Engineer: This site asks for two kinds of chemistry at once. One loop is crowded with aspartates, while the neighbouring strands offer lysine, arginine and some greasy side chains. How does an antibody Fv satisfy the acids without wasting the hydrophobic surface? The target is annotated as a bacterial ammonia monooxygenase, and the sequence may be only one domain of it.

Target sequence: MVKRVHFYPDHDFPGEGVYSVFCPGCKCDHPFRVGKSRNLPNWSFNGDMEKPTFSPSMLVNKDRPGGRCHSYVENGEIRFLSDCFHDLKGMTVELPEMDDDGDPVLNLQKGEG

Starting Fv, heavy then light chain: VH: EVQLVESGGGLVQPKGSLKLSCAASGFEFDNRRMNWVRQAPGKGLEWVARIVNTKGIIVTYYADSVKDRFTISRDDSQSMLYLQMNNLKTEDTAMYYCVRGRFRYWGQGTSVTVSS VL: DIQMTQSPASLSASVGETVTITCRASGNIYGMVAWFQQKQGKSPQLLVYNGPTLADGVPSRFSGSGSGTQYSLKINSLQPEDFGSYYCQHGDFGPWTFGGGTKLEIK

Modelled complex:
């Protein structure tokens, strides 16, 4: 079964947790917290582990010089806004698939299947 | 079966250099993030460096203790991970481990001793 | 950067006892903590990741818990093979730091 997110369940709040994707622009993981707000950043999730959609956008490293990444994750793709400070700004790319340990499988060649 | 086999350790004088290698097998090496982790004798684990290859674009990360002295690199065609260690100090004495991704798969380590 | 403060540094316990090792992160790590066991003379082995998730083959007497900045590894009913060193690690974004370790010794 193909998945593009890895789920980190919250031990203190059953049914809540963090969904992680690998951002090919930042080349690191981005966490999407799903659950009650609790004065923390929070997203809605369509429940699709293969073709995730999170709402609203993700903005990371806003205050780091040269580090801003601003994106939408929709139907298993990540769409980078033009205010990103990386080489994929303004582009839409497919999220990498995850292995069973939640590590992204990078540079996967598209084959039959 | 994932296998990671380190080599290249040994005895080296302070301010010297040494290059460690890690031969990987049992997985598609170019698809994975790789790390070096070290452990000084009788001490805890210390992450040293990470390398990520995304469609030919290499990104590297280093612990502050080794920044500007160590260089992590990879040869994906040969499934090899490397650590070039320059300007070595006695505090670099440790067992060095090759570690995949989310730190599930560890090699057996190669020993580096930096001593006069 | 996230720093991990692990306690205690050493712990003596008898077979059959229950022990708890704690790790505090310098900032919120959203459950993205891993725990490792290292037996003397061996490479570390992953036990628990994502707080509560056991790695394959790890006995159910091990459990991880916590949220925010506070995390714990609990070992119920200690067995002879559980003695060794334990490390927590923040494993999501760099630096991928380890806690200082806990040496668990047989009493």
């Amino acid at each position: 079964m193909v998945k593009r997110v890895h789920f980190y369940p919250d031990h203190d709040f059953p049914g809540e947790g963090v969904y992680s994707v690998f951002c090919p622009g930042c080349k690191c993981d981005h966490p999407f917290r799903v659950g009650k707000s609790r004065n923390l950043p929070n997203w809605s999730f369509n429940g699709d582990m293969e073709k995730p959609t999170f709402s609203p956008s993700m903005l990371v490293n806003k205050d780091r010089p040269g580090g801003r990444c601003h994106s939408y994750v929709e139907n298993g793709e990540i769409r980078f806004l033009s205010d990103c400070f990386h080489d994929l700004k303004g582009m839409t790319v497919e999220l990498p698939e995850m292995d069973d340990d939640g590590d992204p499988v990078l540079n996967l060649q598209k084959g039959e299947g | 079966e994932v296998q990671l086999v380190e080599s290249g350790g040994g005895l080296v004088q302070p301010k010297g250099s040494l290059k460690l290698s890690c031969a990987a097998s049992g997985f598609e090496f170019d698809n994975r993030r790789m790390n070096w982790v070290r452990q000084a004798p009788g001490k805890g684990l210390e992450w040293v460096a990470r390398i990520v290859n995304t469609k030919g674009i290499i990104v590297t990360y280093y612990a502050d203790s080794v920044k500007d002295r160590f260089t992590i690199s990879r040869d994906d065609s040969q499934s090899m991970l490397y650590l070039q260690m320059n300007n070595l100090k006695t505090e670099d004495t440790a067992m060095y481990y090759c570690v995949r991704g989310r730190f599930r798969y560890w090699g057996q380590g190669t020993s580096v001793t930096v001593s006069s | 950067d996230i720093q991990m403060t692990q306690s205690p540094a050493s712990l003596s316990a008898s077979v059959g006892e229950t022990v708890t090792i704690t790790c505090r992160a310098s900032g919120n790590i959203y459950g993205m903590v891993a725990w490792f066991q290292q037996k003397q003379g061996k490479s570390p082995q992953l036990l628990v990741y994502n707080g509560p998730t056991l790695a394959d083959g790890v006995p159910s007497r091990f459990s991880g818990s916590g949220s925010g900045t506070q995390y714990s590894l609990k070992i119920n009913s200690l067995q002879p093979e559980d003695f060794g060193s334990y490390y927590c690690q923040h494993g999501d974004f760099g630096p991928w730091t380890f806690g200082g370790g806990t040496k668990l010794e047989i009493k």

Analyst: I can answer from predictions only: both the structures and the changes in binding come out of a computational model, and nothing here is measured. I use H: and L: for the antibody chains and say "target" for the other side. Numbering simply runs along each chain. Each mutant is compared with the reference, meaning the best design so far.

Engineer: Start in CDR-H1, with H: aspartate 30 to serine. What is at stake?

Analyst: H:Asp30 makes a hydrogen bond from its backbone to target Asn107. The mutant is predicted to bind better, so serine 30 joins the reference. The backbone bond survives, so the listed contacts don't explain the gain. Removing a negative charge near an acidic target may help.

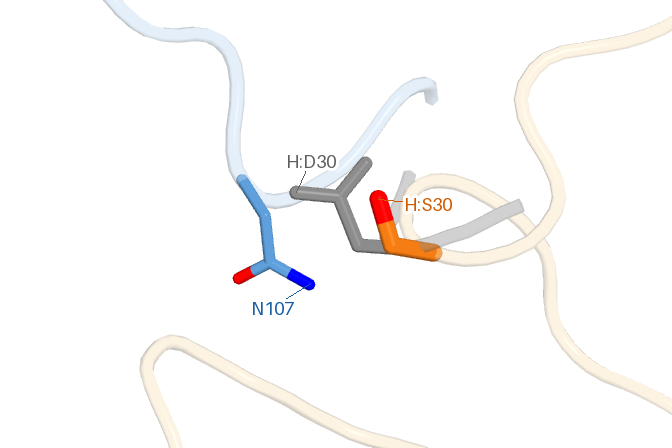
Close-up of H: aspartate 30 to serine beside target Asn107, with the old side chain gray, the new one orange and the target blue. Only one of the repeated predictions is pictured each time, with dashes for its possible hydrogen bonds; only those that persist from model to model count as bonds in the text.

Engineer: Next, a double mutant: H: arginine 102 to glycine in CDR-H3, and L: tyrosine 30 to phenylalanine in CDR-L1.

Analyst: H:Arg102 is busy. It forms a salt bridge with target Asp29, hydrogen bonds to Tyr8 and to the backbone of Gly102, and touches Asp103. L:Tyr30 rests against target Val18 and Arg33. This mutant is expected to be a much weaker binder, and the reference stands. The model can't place its interface reliably, so there are no new contacts to read. Glycine has no side chain to replace the arginine's contacts, which may matter, but the two mutations aren't separated.

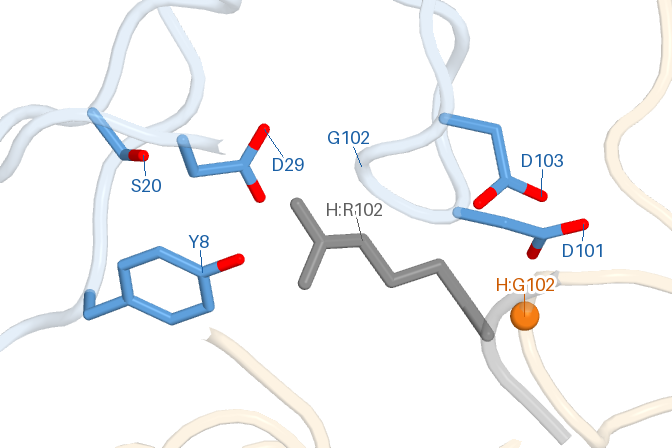
Close-up of H: arginine 102 to glycine, with target Tyr8, Asp29, Asp101, Gly102 and Asp103 among the residues drawn.

Engineer: What about H: arginine 102 to asparagine, paired with H: valine 52 to leucine in CDR-H2?

Analyst: The arginine's contacts are those just described, while H:Val52 only grazes target Phe22, Lys27 and Leu106. Together the mutations are predicted to be beneficial, and both are carried forward. H:Leu52 now sits firmly against Phe22 and Leu106. H:Asn102 gives up the salt bridge but hydrogen bonds to the backbones of Asp101 and Gly102 and touches Asp103. Leucine's extra greasy surface probably suits its new neighbours, though the pair can't be credited separately.

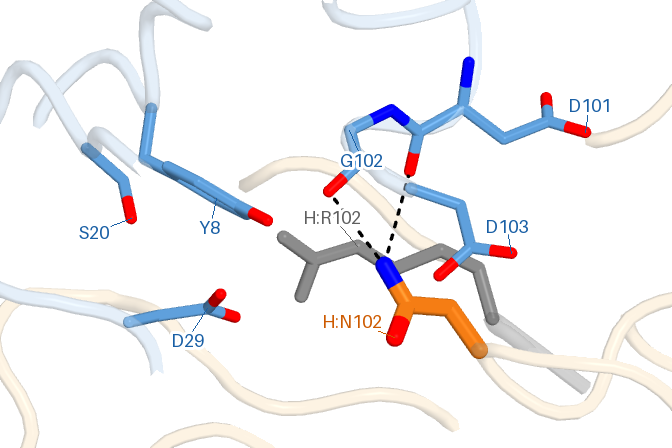
Close-up of H: arginine 102 to asparagine, with target Tyr8, Asp29, Asp101, Gly102 and Asp103 among the residues drawn.

Engineer: Consider L: glycine 31 to tyrosine, in CDR-L1.

Analyst: L:Gly31 has only a glancing contact with target His11. The mutation is predicted to be neutral, and the reference is unchanged. L:Tyr31 reaches target Arg33 and Leu40, but the whole pose moves. H:Asn102 loses its bond to the Gly102 backbone, and H:Tyr61 loses its bond to the Lys27 backbone. The new aromatic contacts may be offset by those losses.

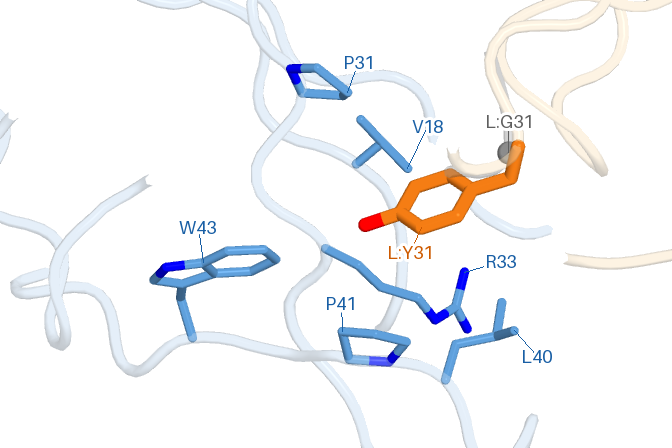
Close-up of L: glycine 31 to tyrosine, the old binder laid onto the new pose, with target Arg33 and Leu40 among the residues drawn.

Engineer: Now H: arginine 32 to leucine in CDR-H1, together with L: proline 52 to lysine in CDR-L2.

Analyst: H:Arg32 forms salt bridges with target Asp99 and Asp103, and L:Pro52 lies against Pro9 and His11. The double mutant is predicted to diminish binding severely, so neither change is kept. No dependable interface emerges from the model. Leucine can't pair with the aspartates, and lysine puts a charge where proline had none. Either could contribute, and this mutant doesn't say which.

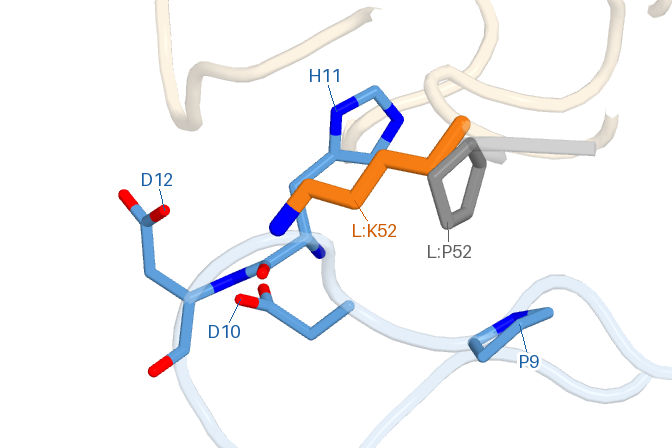
Close-up of L: proline 52 to lysine, the variant laid onto the earlier design's pose, with target Pro9, Asp10, His11 and Asp12.

Engineer: And H: threonine 54 to tyrosine, in CDR-H2?

Analyst: H:Thr54 touches target Lys27. Enlarging it is predicted to be harmless but no improvement, and threonine remains in the reference. H:Tyr54 covers Pro24, Lys27 and Leu106. Meanwhile, the backbone hydrogen bonds from H:Ser30 and H:Asn53 to target Asn107 disappear. The larger aromatic surface seems to be paid for nearby.

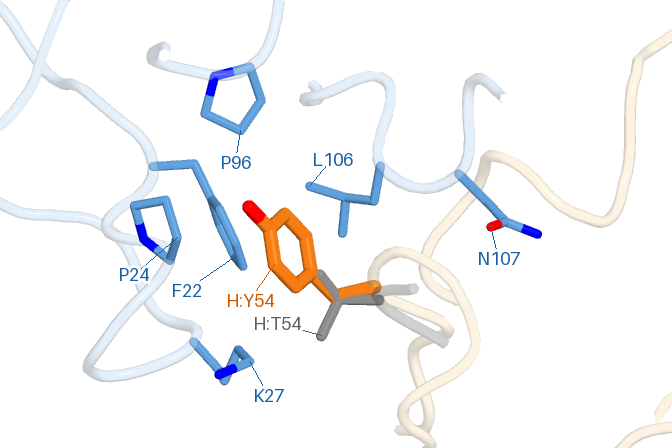
Close-up of H: threonine 54 to tyrosine, with target Pro24, Lys27, Leu106 and Asn107 among the residues drawn.

Engineer: Take two changes in CDR-H3: H: asparagine 102 to histidine and H: arginine 104 to tyrosine.

Analyst: H:Asn102 bonds to the backbones of target Asp101 and Gly102, while H:Arg104 holds Asp101 through a salt bridge. The mutant is expected to be a far weaker binder; the reference keeps both residues. With no trustworthy pose, the new side chains can't be assigned contacts. Tyrosine lacks the positive charge that pairs with Asp101, a plausible part of the loss, but histidine's share is unknown.

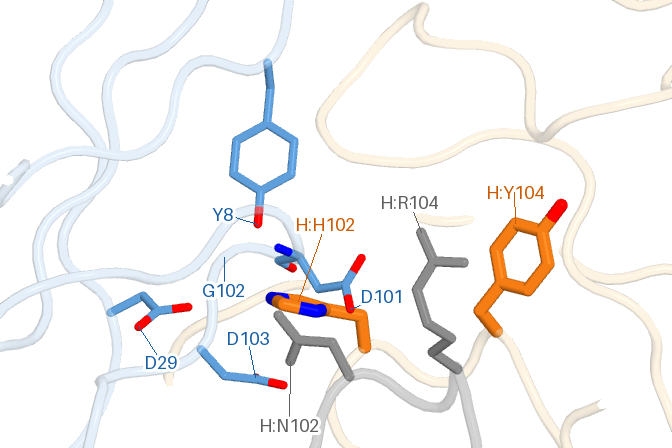
Close-up of H: asparagine 102 to histidine and H: arginine 104 to tyrosine, with target Tyr8, Asp29, Asp101, Gly102 and Asp103.

Engineer: Here is a single mutation: H: arginine 33 to histidine, in CDR-H1.

Analyst: H:Arg33 forms salt bridges with target Asp29 and Asp103 and rests on Pro104. On its own, this change is predicted to be strongly deleterious, and arginine stays. The model gives no firm placement for the histidine. Histidine is shorter and usually mostly uncharged near neutral pH, so it is probably a poor partner for two aspartates.

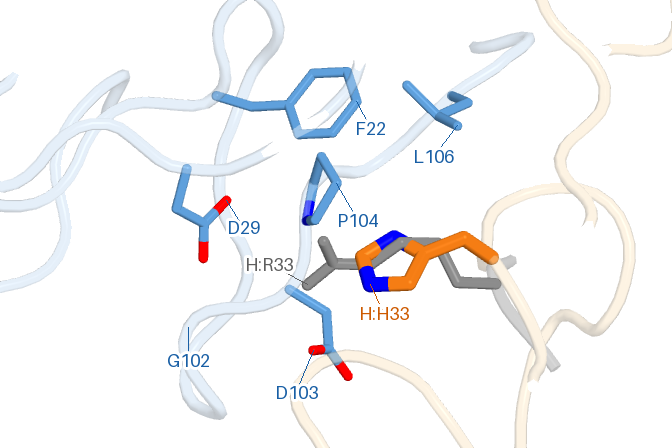
Close-up of H: arginine 33 to histidine, with target Asp29, Asp103 and Pro104 among the residues drawn.

Engineer: Next come H: lysine 55 to tyrosine in CDR-H2 and H: glycine 101 to leucine in CDR-H3.

Analyst: H:Lys55 contributes a backbone hydrogen bond to target Asn107, and H:Gly101 just brushes Asp103. The pair is predicted to be very harmful, and the reference doesn't move. The interface can't be modelled confidently. Both new side chains are bulkier than hydrogen-bearing glycine or differ in character from lysine, so crowding at 101 is one possibility, but neither mutation can be blamed alone.

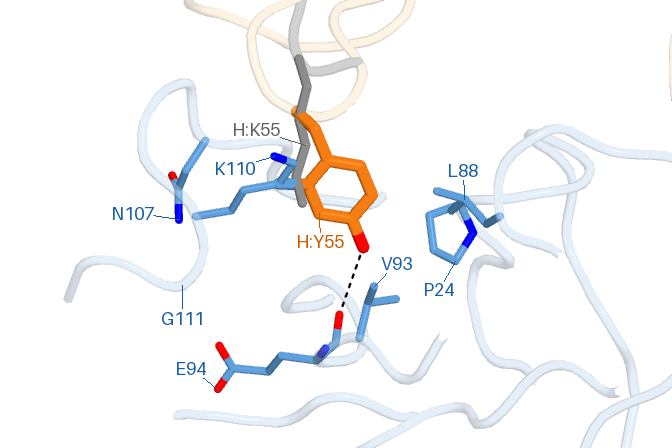
Close-up of H: lysine 55 to tyrosine, with target Pro24, Glu94, Asn107 and Lys110 among the residues drawn.

Engineer: Try H: asparagine 31 to tyrosine in CDR-H1 with H: arginine 100 to glycine in CDR-H3.

Analyst: H:Asn31 touches target Val105 and Leu106 and pairs backbone to backbone with Leu106. H:Arg100 only skims Asp99. Binding is predicted to drop steeply, so both original residues remain. H:Tyr31 keeps only Val105, H:Gly100 has no lasting contact, and the pose shifts. Backbone bonds from H:Asn53 and H:Lys55 to Asn107 also vanish. The mutant leaves open which change does the damage.

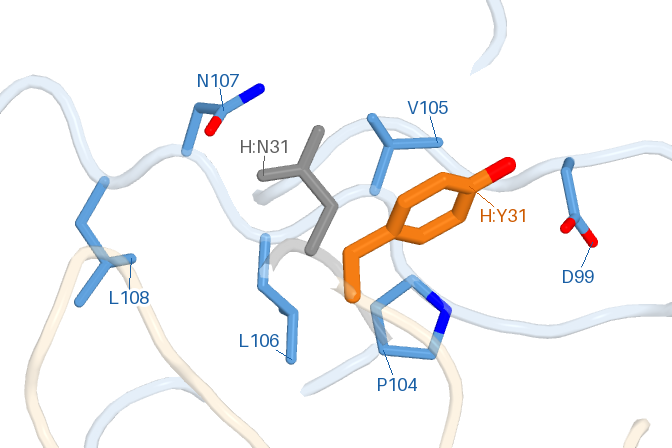
Close-up of H: asparagine 31 to tyrosine, with target Asp99, Val105, Leu106 and Asn107 among the residues drawn.

Engineer: In CDR-L2, what does L: glycine 51 to aspartate do?

Analyst: L:Gly51 makes a backbone hydrogen bond to target His11. The mutant is expected to bind about as well as the reference, which therefore stays put. L:Asp51 merely comes near target Arg33 as the pose shifts. H:Arg100 gains salt bridges with Asp99 and Asp101, but H:Thr54 and H:Tyr61 let go of Lys27. Gains and losses may roughly cancel.

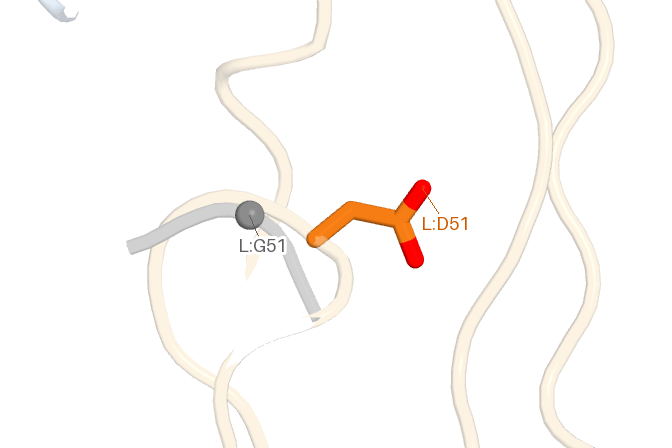
Close-up of L: glycine 51 to aspartate, the old binder laid onto the new pose, with no target residue close enough to be drawn.

Engineer: Can H: arginine 100 to glycine be judged by itself?

Analyst: Yes. In the reference this arginine still makes only slight contact with target Asp99. Alone, the mutation is predicted to be severely harmful, and arginine is retained. The glycine holds nothing steadily, and the shifted pose loses H:Asn102's bond to the Gly102 backbone and L:Ser67's bond to Asp12. Losing a positive charge near the aspartates likely hurts more than the slight contact suggests. It could also account for the previous double mutant, leaving tyrosine 31 unresolved.

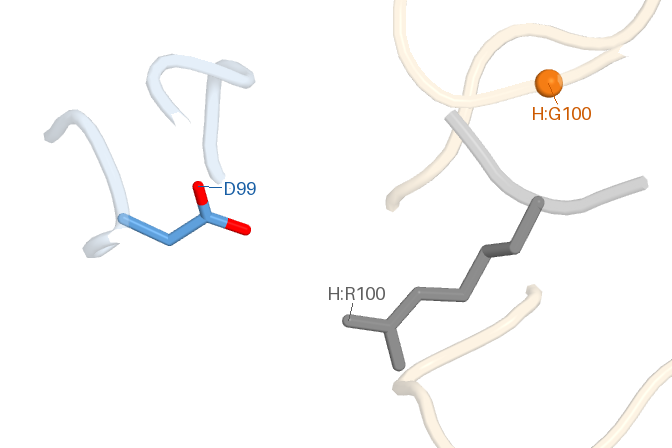
Close-up of H: arginine 100 to glycine, with target Asp99 drawn.

Engineer: Return to H:Arg32, this time with H: arginine 32 to tyrosine.

Analyst: That arginine has salt bridges with target Asp99 and Asp103. Even so, the mutation is predicted to be neutral, and the reference keeps arginine. H:Tyr32 lies against Asp103, and H:Asn102 adds a backbone hydrogen bond there. Tyrosine's polar, aromatic side chain may partly make up for the lost charge. The earlier collapse with leucine 32 therefore can't be put down to missing charge alone.

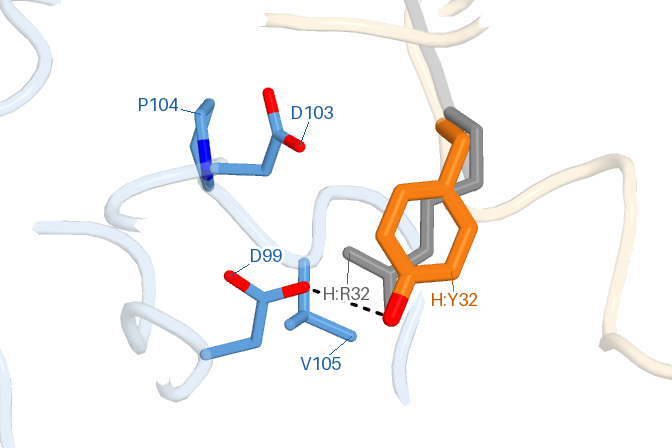
Close-up of H: arginine 32 to tyrosine, with target Asp99, Asp103, Pro104 and Val105.

Engineer: How about H: asparagine 31 to glycine with H: leucine 52 to tyrosine?

Analyst: H:Asn31 touches target Val105 and Leu106 and shares a backbone bond with the latter; H:Leu52 covers Phe22 and Leu106. The double mutant is expected to be a much weaker binder, and is set aside. Its pose is too uncertain to yield contacts. Glycine sheds side-chain contact and tyrosine brings a bulkier, more polar group, but their effects stay entangled.

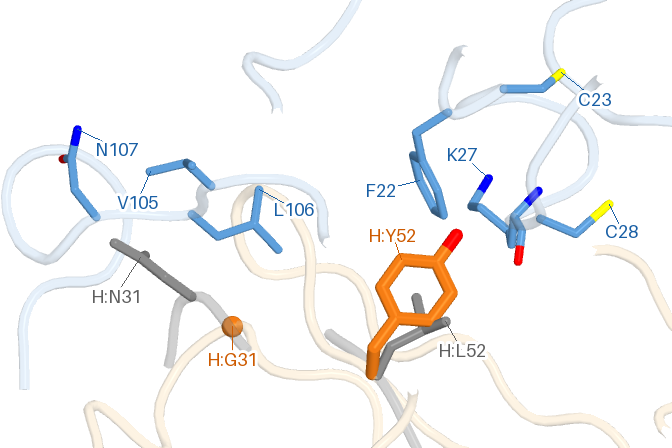
Close-up of H: leucine 52 to tyrosine and H: asparagine 31 to glycine, with target Phe22, Lys27, Val105 and Leu106 among the residues drawn.

Engineer: And H: leucine 52 to arginine, alongside L: glycine 31 to serine?

Analyst: H:Leu52 has the same greasy contacts, and L:Gly31 again only grazes target His11. Together these mutations are predicted to diminish binding drastically, so the reference holds. No clear interface is modelled. A charged arginine is a likely misfit beside Phe22 and Leu106, with Lys27 also close, though serine 31 isn't tested separately.

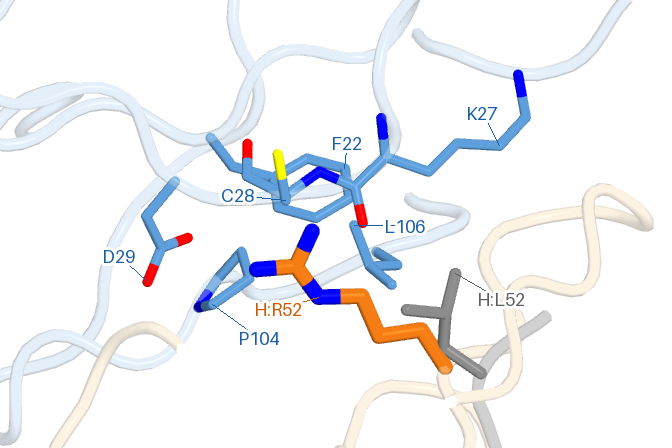
Close-up of H: leucine 52 to arginine, the variant laid onto the earlier design's pose, with target Phe22, Lys27 and Leu106 among the residues drawn.

Engineer: Look at H: serine 30 to leucine in CDR-H1 with H: glycine 101 to serine in CDR-H3.

Analyst: H:Ser30 makes its backbone hydrogen bond to target Asn107, and H:Gly101 barely meets Asp103. The mutant is predicted to bind far worse and isn't adopted. H:Leu30 rests on Asn107 and H:Ser101 bonds to Asp103, but the pose shifts. H:Asn31 loses its backbone pairing with Leu106, and H:Asn102 loses Asp103. Greasy leucine is a poor match for polar Asn107, perhaps one cause among two.

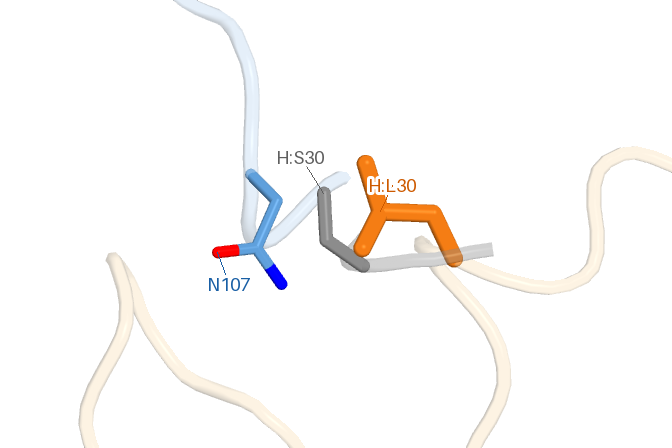
Close-up of H: serine 30 to leucine, with target Asn107 drawn.

Engineer: Then H: tyrosine 105 to aspartate in CDR-H3, plus L: tyrosine 49 to phenylalanine in the framework.

Analyst: Both tyrosines lightly touch target Asp101. This mutant is predicted to be highly deleterious, and both tyrosines stay. H:Asp105 finds no stable partner, while L:Phe49 keeps its faint contact. Like charges repel, so an aspartate facing Asp101 is the likelier culprit, though not an isolated one.

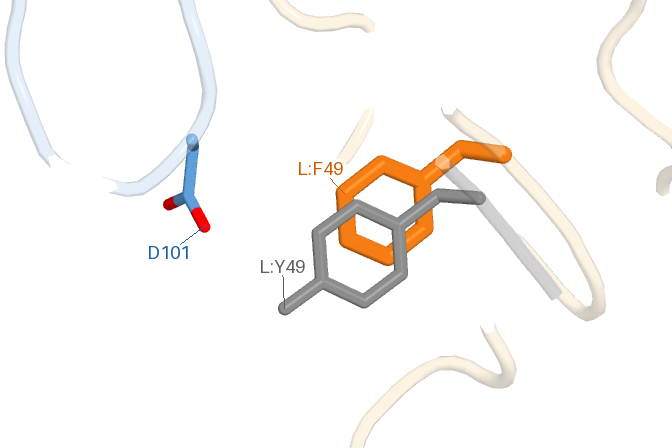
Close-up of L: tyrosine 49 to phenylalanine, with target Asp101 drawn.

Engineer: What of H: lysine 55 to asparagine in CDR-H2 and L: threonine 53 to alanine in CDR-L2?

Analyst: H:Lys55 offers a backbone hydrogen bond to target Asn107; L:Thr53 has no steady contact. The pair is predicted to boost binding, and both mutations enter the reference. H:Asn55 lightly meets Asn107, Leu108 and Gln109, while L:Ala53 settles on Tyr8 and Pro9. H:Arg100 gains a salt bridge with Asp99, although H:Arg32 loses one with Asp103. Small, nonpolar alanine plausibly suits Tyr8 and Pro9, but the gain belongs to the pair.

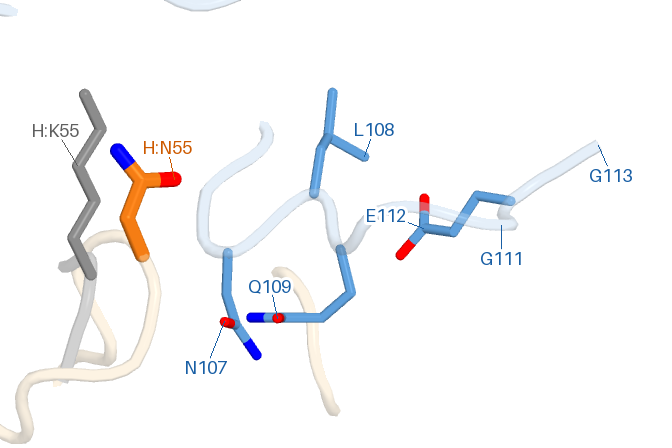
Close-up of H: lysine 55 to asparagine, with target Asn107, Leu108 and Gln109 among the residues drawn.

Engineer: Which design finishes as the reference?

Analyst: The one carrying H:Ser30, H:Leu52, H:Asn55, H:Asn102 and L:Ala53. It is expected to be a much stronger binder than the starting Fv, and its interface is modelled with confidence.

Final Fv, heavy then light chain: VH: EVQLVESGGGLVQPKGSLKLSCAASGFEFSNRRMNWVRQAPGKGLEWVARILNTNGIIVTYYADSVKDRFTISRDDSQSMLYLQMNNLKTEDTAMYYCVRGNFRYWGQGTSVTVSS VL: DIQMTQSPASLSASVGETVTITCRASGNIYGMVAWFQQKQGKSPQLLVYNGPALADGVPSRFSGSGSGTQYSLKINSLQPEDFGSYYCQHGDFGPWTFGGGTKLEIK

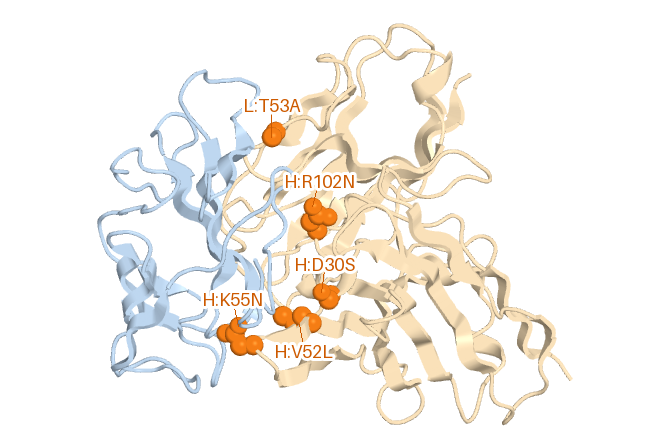
The whole final complex, target pale blue and binder pale orange, with the side chains that differ from the start as orange spheres.

Engineer: What does this target want from a binder?

Analyst: The predictions favor positive charge facing the aspartates. H:Arg33 and H:Arg100 have the clearest support, since each fails badly when changed alone. In the final model they pair with Asp29 and Asp103, and with Asp99, Asp101 and Asp103. H:Arg104 pairs with Asp101, but its replacement is tested only alongside another change. Charge isn't needed everywhere: tyrosine is tolerated at H:32, and asparagine at H:102 sits in an improved design, while glycine and histidine there appear only in failed pairs.

Position H:52 favors a medium-sized greasy side chain against Phe22 and Leu106; tyrosine and arginine fare badly, always with a partner mutation. At H:30, small, uncharged serine is favored over aspartate, and leucine looks risky. Asparagine at H:55 and alanine at L:53 are favored as a pair. H:54, L:31 and L:51 each tolerate a tested substitution without gain. The predictions advise against stripping arginines from the acidic face, adding an acid at H:105, or replacing H:Gly101, though those last two warnings rest on combined mutations.